# Fitting a minibinder to the S23 ribosomal protein

A glutamate sits in the midst of this binding site on the bacterial S23 ribosomal protein, with polar neighbours close by and hydrophobic patches to either side. The starting design, an 82-residue minibinder, lays its first and fourth helices across this mixed surface. Every structure and outcome described here comes from computational prediction, and none from experiment.

Target sequence: MTEVNLGINSFRDLKVWQNGLIIAHEIYLLTKKLPREEVFGLSSQMRRAAVSVPSNIAEGRSRGSRKDFSQFLHIAIGSLSELETQLLLLEMIYPEIKVGDIMKMINEEQKMLAGLLRSMKNPVSPKTQIPASP

Starting binder: MTLEEIIKFFLDKQFKVAISSKGDKEKKEKYKKADGDIDKKYNIIMDLFDDEDYNSEAEKIFRKRVIDQFKFLKSILKKMKK

Co-folded model of the target and the binder:
């Protein structure tokens, strides 16, 4: 049975939103390893950036215009780059904390968001259109 | 990577996001000429944010995040230079 999607909850079907939640969860687990002096420093900063990713994807999708969605996806990409930066800093200060797995997850999410943005700019691409027949 | 290189990485990534909605060749060239100077790069990004056309709710959220993160990174850089 096919339901008409009203856009209110459609962001929950987006892989990028689902992965954003997973990244946020992993960031919370990772930041628990930081010492207490980082509670209001790097831990707080990373958790805020991580939550921002799925939040902005959901916000953009819920607005219902392609322009608004695109703008919020760019913000989500910015938050992932912020996280990327914070992980590089964390690795510099706390080299005993392994960041490789979460960094891979972030990079994959960045690729998925970039792809989604490209599909929204050119919804009909010559590359995806195969001539039907002579 | 040094901390200054990390800050440069951050600014370059955020500039790419900020300019994507503008398509401004002049600002892209100005940013390239600021290579090696993270404060100048940051100021160019702030100039983009001060554009009257950079005022959507999404753009205000992005602006705040860039400002907050740069201040945080700069505060760490200042402490490490001691």
């Amino acid at each position: 049975m096919t339901e008409v999607n009203l856009g209110i909850n459609s962001f929950r079907d987006l892989k990028v939103w689902q992965n954003g939640l997973i990244i946020a969860h992993e960031i919370y687990l990772l930041t628990k390893k930081l010492p207490r002096e980082e509670v209001f420093g790097l831990s707080s900063q990373m958790r805020r950036a991580a939550v921002s990713v799925p939040s902005n994807i959901a916000e953009g999708r819920s607005r219902g215009s392609r322009k608004d969605f695109s703008q919020f996806l760019h913000i989500a990409i910015g938050s992932l780059s912020e996280l990327e930066t914070q992980l590089l800093l964390l690795e510099m200060i706390y080299p005993e904390i392994k960041v490789g797995d979460i960094m891979k997850m972030i990079n994959e999410e960045q690729k998925m968001l970039a792809g989604l943005l490209r599909s929204m700019k050119n919804p009909v691409s010559p590359k995806t259109q195969i001539p039907a027949s002579p | 990577m040094t901390l200054e290189e990390i800050i440069k990485f951050f600014l370059d990534k955020q500039f790419k996001v900020a300019i994507s909605s503008k398509g401004d060749k002049e600002k892209k060239e100005k940013y390239k000429k600021a290579d090696g100077d993270i404060d100048k790069k940051y100021n160019i990004i702030m100039d983009l944010f001060d554009d009257e056309d950079y005022n959507s709710e999404a753009e205000k959220i992005f602006r705040k995040r860039v400002i907050d993160q740069f201040k945080f990174l700069k505060s760490i850089l200042k402490k490490m230079k001691k």

That glutamate is the target's E82. The binder's R65 forms a salt bridge with it, while the binder's F10 and Q69 rest against it. Toward one end of the site, the target offers the hydrophobic L88, L89 and M92; toward the other, F72 and I75, along with the more polar R63, Q71 and H74. Both chains have an F72, so watch which is meant.

Each design adds mutations to the working design, the best so far, and is compared with it. Mutations always refer to the binder.

## The nonpolar faces of helices 1 and 4

The first design combines I61A and L73A, and it ranks far worse than the start. Both residues belong to helix 4, where I61 lies against the target's I75 and L73 against its T85. With alanines in their place, the binder cannot be confidently positioned on the target. Removing so much hydrophobic surface probably leaves gaps beneath the helix, though we cannot say which mutation costs more.

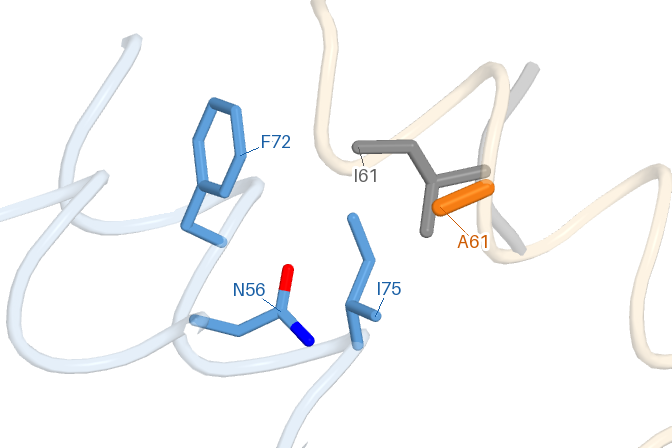
I61A, laid onto the earlier design's pose near the target's N56, F72 and I75, with the old side chain in gray, the new one in orange and target residues in blue. In every panel, a dashed line is a polar contact in that particular model; some don't hold up in repeat predictions, and the text doesn't count them.

With F9H and I61L, the design ranks worse. On helix 1, F9 covers the target's E84 and L88; histidine makes a hydrogen bond to E84 but gives up L88. Leucine at 61 still reaches the target's I75. Elsewhere, the binder's Q14 loses its hydrogen bond to the backbone of the target's G78. Trading nonpolar cover for an exposed hydrogen bond may be a poor exchange, but the leucine could share the blame.

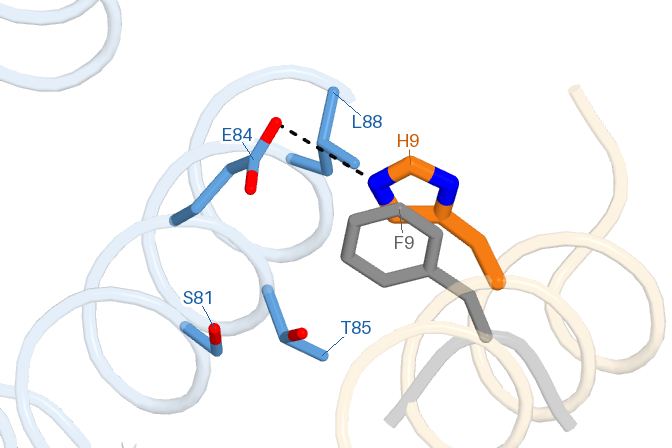
F9H beside the target's S81, E84, T85 and L88.

Next come L3P and I76V, which together rank better. The original residues only graze the target, L3 near L89 and M92, and I76 near L89. Now P3 settles against M92 and V76 against L89. The binder's I6 also shifts from the target's L88 to L89, and F9 picks up T85. Smaller side chains may let the helices sit closer to this patch, and proline is usually tolerated in a helix's first turn. Both mutations enter the working design.

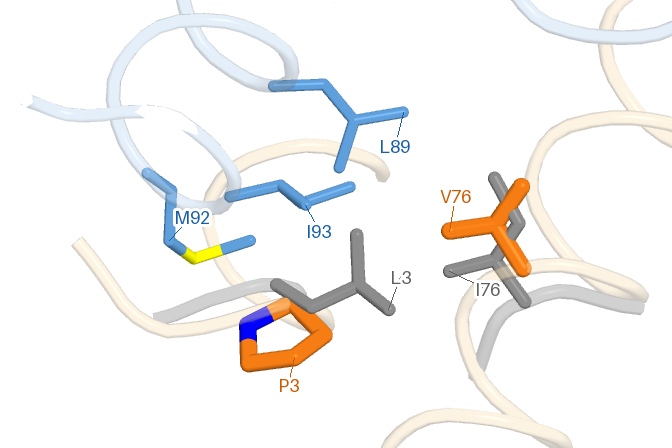
I76V and L3P with the target's L89, M92 and I93.

## The start of helix 4 and its partners along the interface

E57V leaves the ranking about where it was. E57, at the start of helix 4, forms a salt bridge with the target's R63, whereas valine merely brushes the target's R63 and F72. The bridge seems dispensable, perhaps because charges at the rim of an interface are already well served by water. The working design keeps E57.

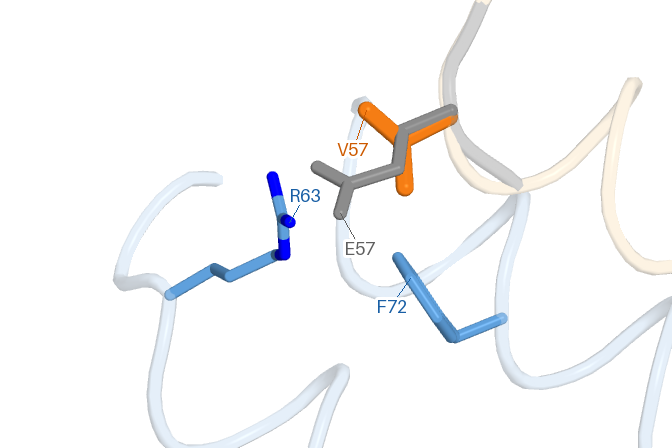
E57V near the target's R63 and F72.

A design carrying F9M and S56H ranks far worse. F9 spans the target's E84, T85 and L88, but methionine holds only L88. In the loop before helix 4, S56 hydrogen-bonds to the target's Q71; histidine replaces that bond with packing against the target's Q71 and F72. The binder's M1 also comes away from L88, and its I61 from the target's F72. Both replacements tried at position 9 cover less of the target, which suggests that the broad phenyl ring suits this spot, although neither was tested alone.

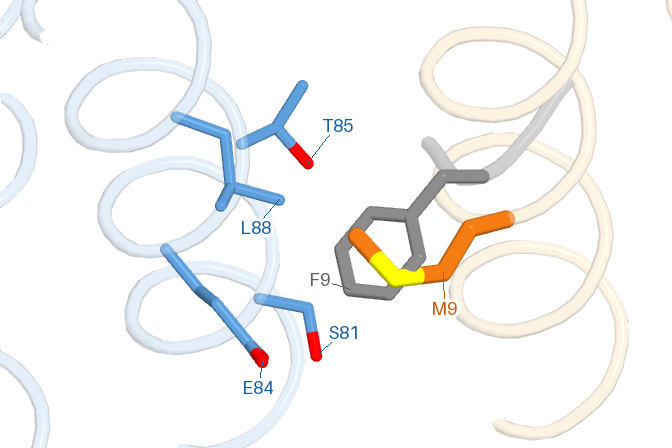
F9M with the target's S81, E84, T85 and L88.

Pairing E59R with F72V gives a design that ranks far worse. The binder's E59 has only a glancing contact with the target's Q71, while the binder's F72 nestles against G41, L42 and Q45. After the mutations, the prediction offers no reliable binding pose. Glycine leaves room for a large ring to approach the backbone, and valine is probably too short to fill that space. The lost ring is the likelier cause, but the charge reversal at 59 may contribute.

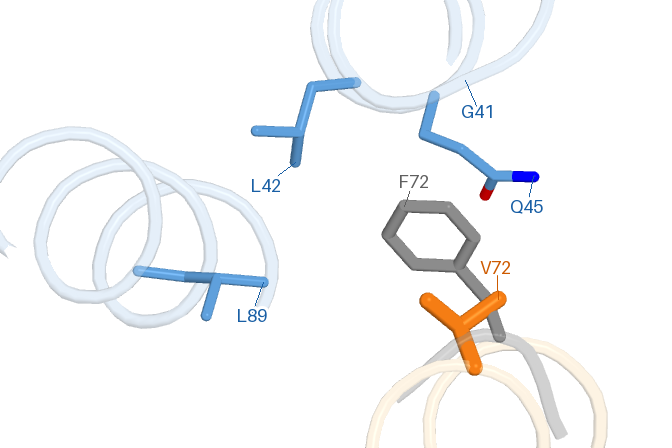
F72V near the target's G41, L42, Q45 and L89.

## The polar centre and the leucine patch

V17I with Q69L ranks far worse than the working design. V17, on helix 1, touches the target's H74. Q69, on helix 4, lies against the target's E82 and Q86 and hydrogen-bonds to the latter. The mutant has no trustworthy pose to inspect. Leucine cannot supply that hydrogen bond and would put a greasy group against polar partners, though the extra bulk at 17 could matter too.

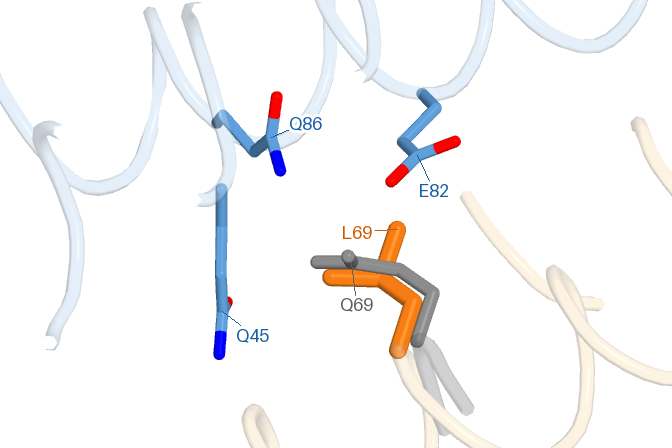
Q69L beside the target's Q45, E82 and Q86.

At the binder's N terminus, M1F and I6M together rank far worse. In the working design, M1 rests on the target's L88 and I6 on its L89 and M92. Both replacements are hydrophobic, yet the placement of the binder becomes uncertain. This patch may care about shape as well as greasiness, since a rigid ring and a flexible chain fill space differently from the residues they replace.

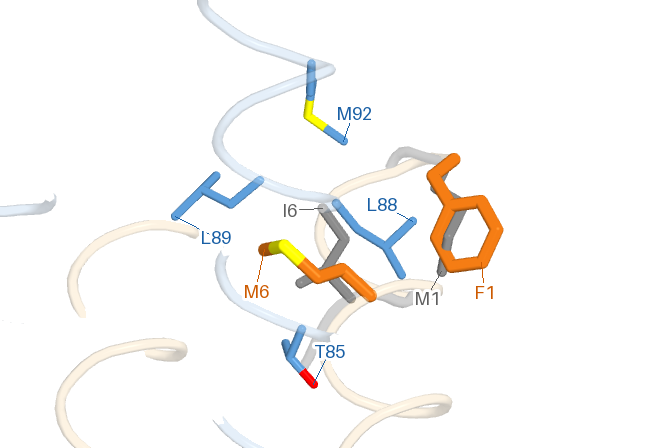
I6M and M1F with the target's T85, L88, L89 and M92.

The single mutation Q69N ranks far worse. Asparagine keeps the amide on a side chain one carbon shorter. It still hydrogen-bonds to the target's Q86 and adds a hydrogen bond to E82, but it no longer packs against Q86. These contacts do not readily explain so large a drop. Taken with the leucine design, the result suggests that position 69 needs both glutamine's polar tip and its reach.

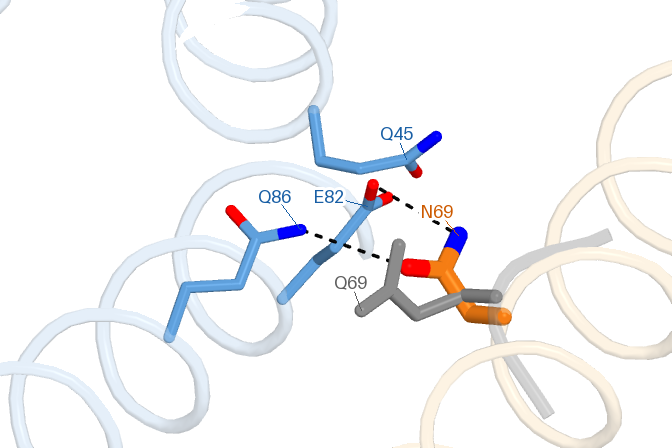
Q69N with the target's Q45, E82 and Q86.

## The two ends of helix 1

The design with P3M and Y31F ranks better. Proline at 3 touches the target's M92, whereas methionine lies against L89. Position 31, on helix 2, makes no consistent contact with the target as either residue. Nearby contacts shuffle: the binder's I6 moves from L89 to L88, its F72 gains L89, and its I61 slips off the target's F72. Methionine may fit the leucine patch better, or phenylalanine may help the binder's own fold; the pair cannot be separated. Both are carried forward.

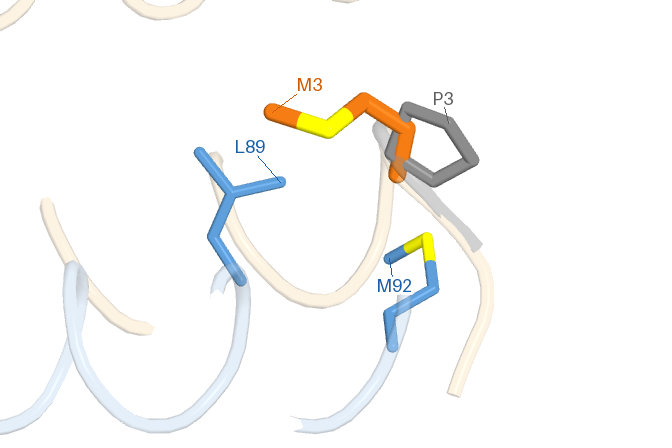
P3M beside the target's L89 and M92.

S21M, on its own, ranks better and joins the working design. Serine at this far end of helix 1 has no lasting contact with the target. Methionine reaches the target's H74, which the binder's V17 and S20 already touch. The binder's I61 regains the target's F72, while the binder's F72 lets go of L89. A histidine ring has flat faces that suit nonpolar packing, so the longer side chain probably helps by covering more of it.

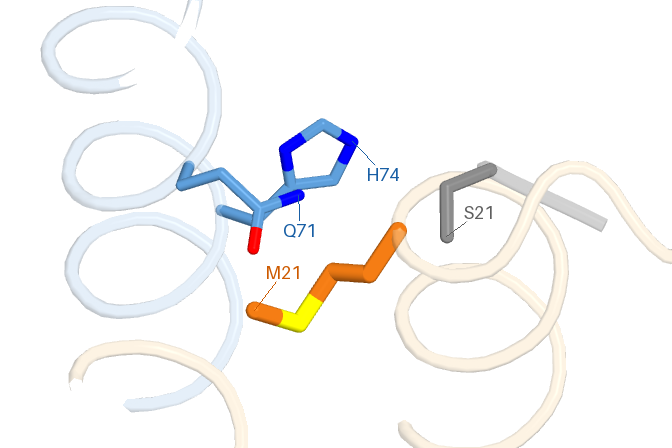
S21M near the target's Q71 and H74.

## Charged residues facing E82 and E84

Combining Q14R and R65M produces a design that ranks far worse. R65, on helix 4, hydrogen-bonds to the target's S79 and pairs with its E82. Methionine loses both polar interactions and lies against I75 and S79 instead. On helix 1, arginine at 14 keeps glutamine's packing and backbone hydrogen bond at the target's G78, and makes its own salt bridge with E82. The binder's F62 also gains I75. So E82 still has a positive partner, but a bridge from another direction apparently does not make up for the changes.

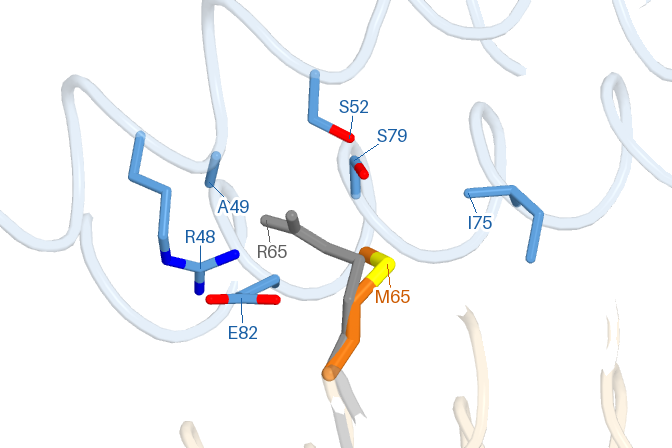
R65M among the target's R48, A49, S52, I75, S79 and E82.

R65L alone also ranks far worse. Leucine can offer neither the hydrogen bond to the target's S79 nor the salt bridge with E82, and no dependable pose emerges. Here the loss belongs to position 65 alone. Both nonpolar replacements fit the idea that this part of the target needs a long, charged side chain that can satisfy S79 and E82 together.

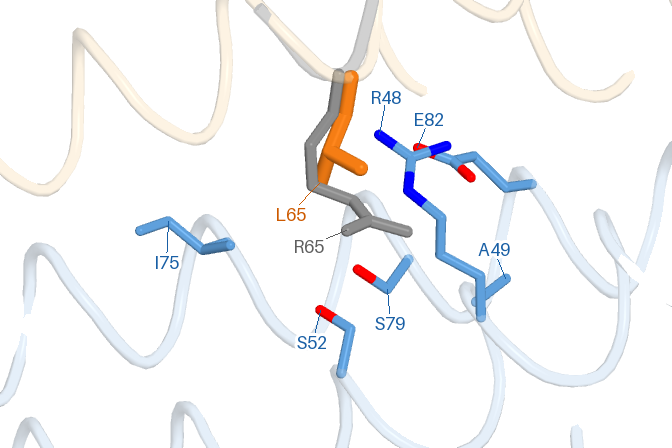
R65L, laid onto the earlier design's pose, with the target's R48, A49, S52, I75, S79 and E82.

With K13R, the ranking is essentially unchanged. Lysine on helix 1 runs along the target's S81 and forms a salt bridge with E84, and arginine does the same. Either long, positive side chain seems to serve, and K13 stays.

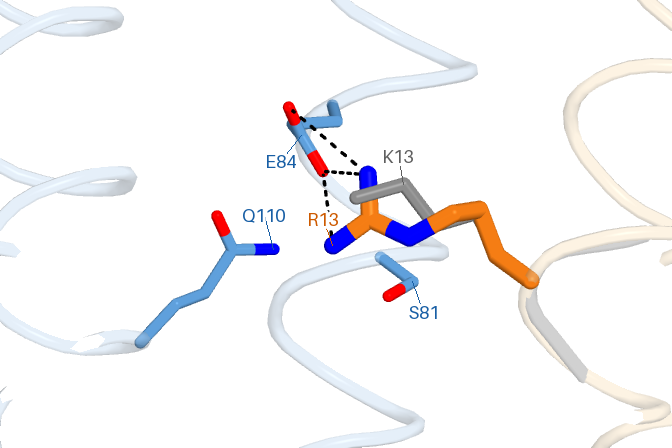
K13R with the target's S81, E84 and Q110.

## Helix 4 against the target's F72 and I75

E57D and A58D together rank worse. The shorter aspartate at 57 loses the bridge to the target's R63. A58 fits against the target's Q71, F72 and I75, and aspartate there keeps only Q71 and I75. Further along, the binder's I61 loses the target's F72, its M80 loses I93, and its F72 trades G41 for L89. Since E57V gave up the same bridge at little cost, the likelier problem is a charge at 58 pressed against a largely nonpolar surface.

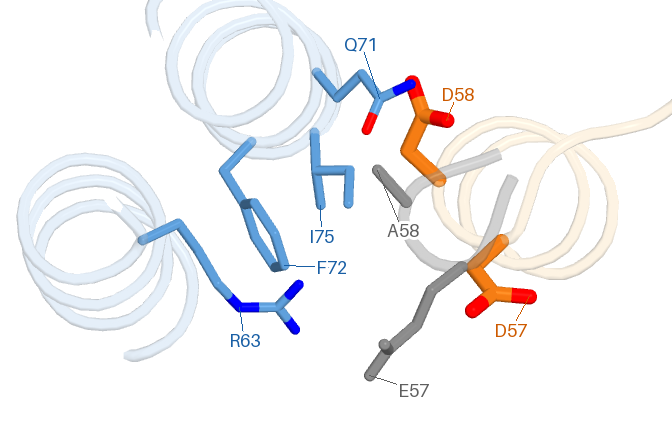
A58D and E57D near the target's R63, Q71, F72 and I75.

The design with I61M ranks far worse. Isoleucine sits against the target's F72 and I75, while methionine only skims its N56 and F72. The binder's F9 also loses the target's T85, and the binder's F72 loses G41, hinting that the whole binder shifts. Alanine and leucine at 61 appeared in poorer designs too, but only this design isolates the position. Isoleucine's compact, branched shape probably helps seat helix 4.

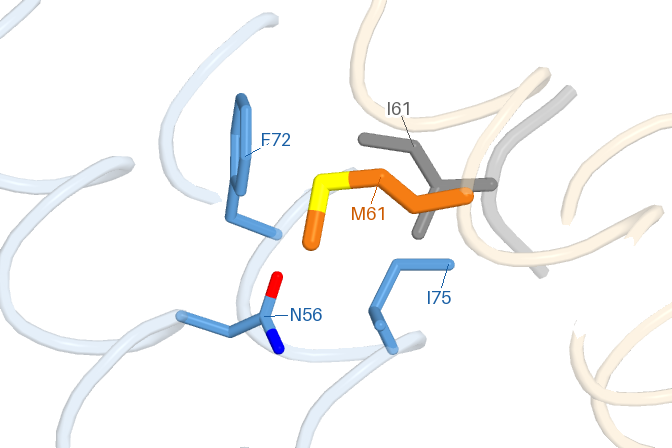
I61M beside the target's N56, F72 and I75.

## The full interface

The best design overall is the one completed by S21M. It differs from the start by L3M, S21M, Y31F and I76V, ranks far better, and has a confidently predicted interface.

Final binder: MTMEEIIKFFLDKQFKVAISMKGDKEKKEKFKKADGDIDKKYNIIMDLFDDEDYNSEAEKIFRKRVIDQFKFLKSVLKKMKK

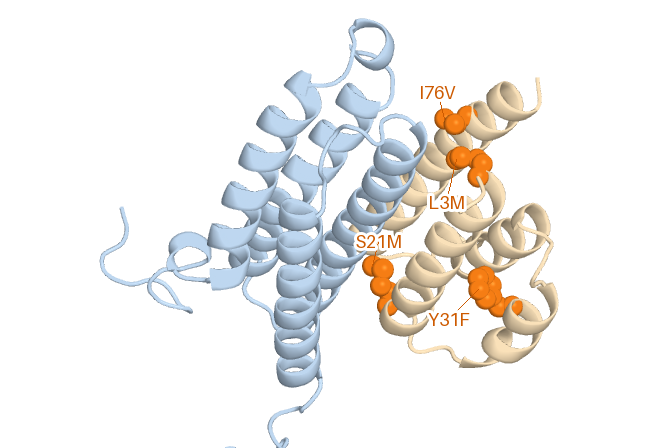
The final complex, with the target in pale blue, the binder in pale orange and the side chains that differ from the start as orange spheres.

At the centre of this target, the predictions favor precise polar partners: arginine at binder position 65 for the target's S79 and E82, and glutamine at 69 for its E82 and Q86. Lysine or arginine at 13 serves the target's E84, while the rim salt bridge from position 57 appears optional.

Around that centre, they favor well-fitted nonpolar side chains. The clearest cases are isoleucine at 61 against the target's F72 and I75, and methionine at 21 against its H74. Paired mutations give more tentative support to the binder's phenylalanines at 9 and 72, a small alanine at 58, and M1, M3, I6, L73 and V76 along the target's T85, L88, L89 and M92.

The modelled outcomes argue against nonpolar residues at 65, a shorter side chain at 69, methionine at 61 and, less certainly, a charge at 58 or smaller residues in place of the binder's aromatic rings.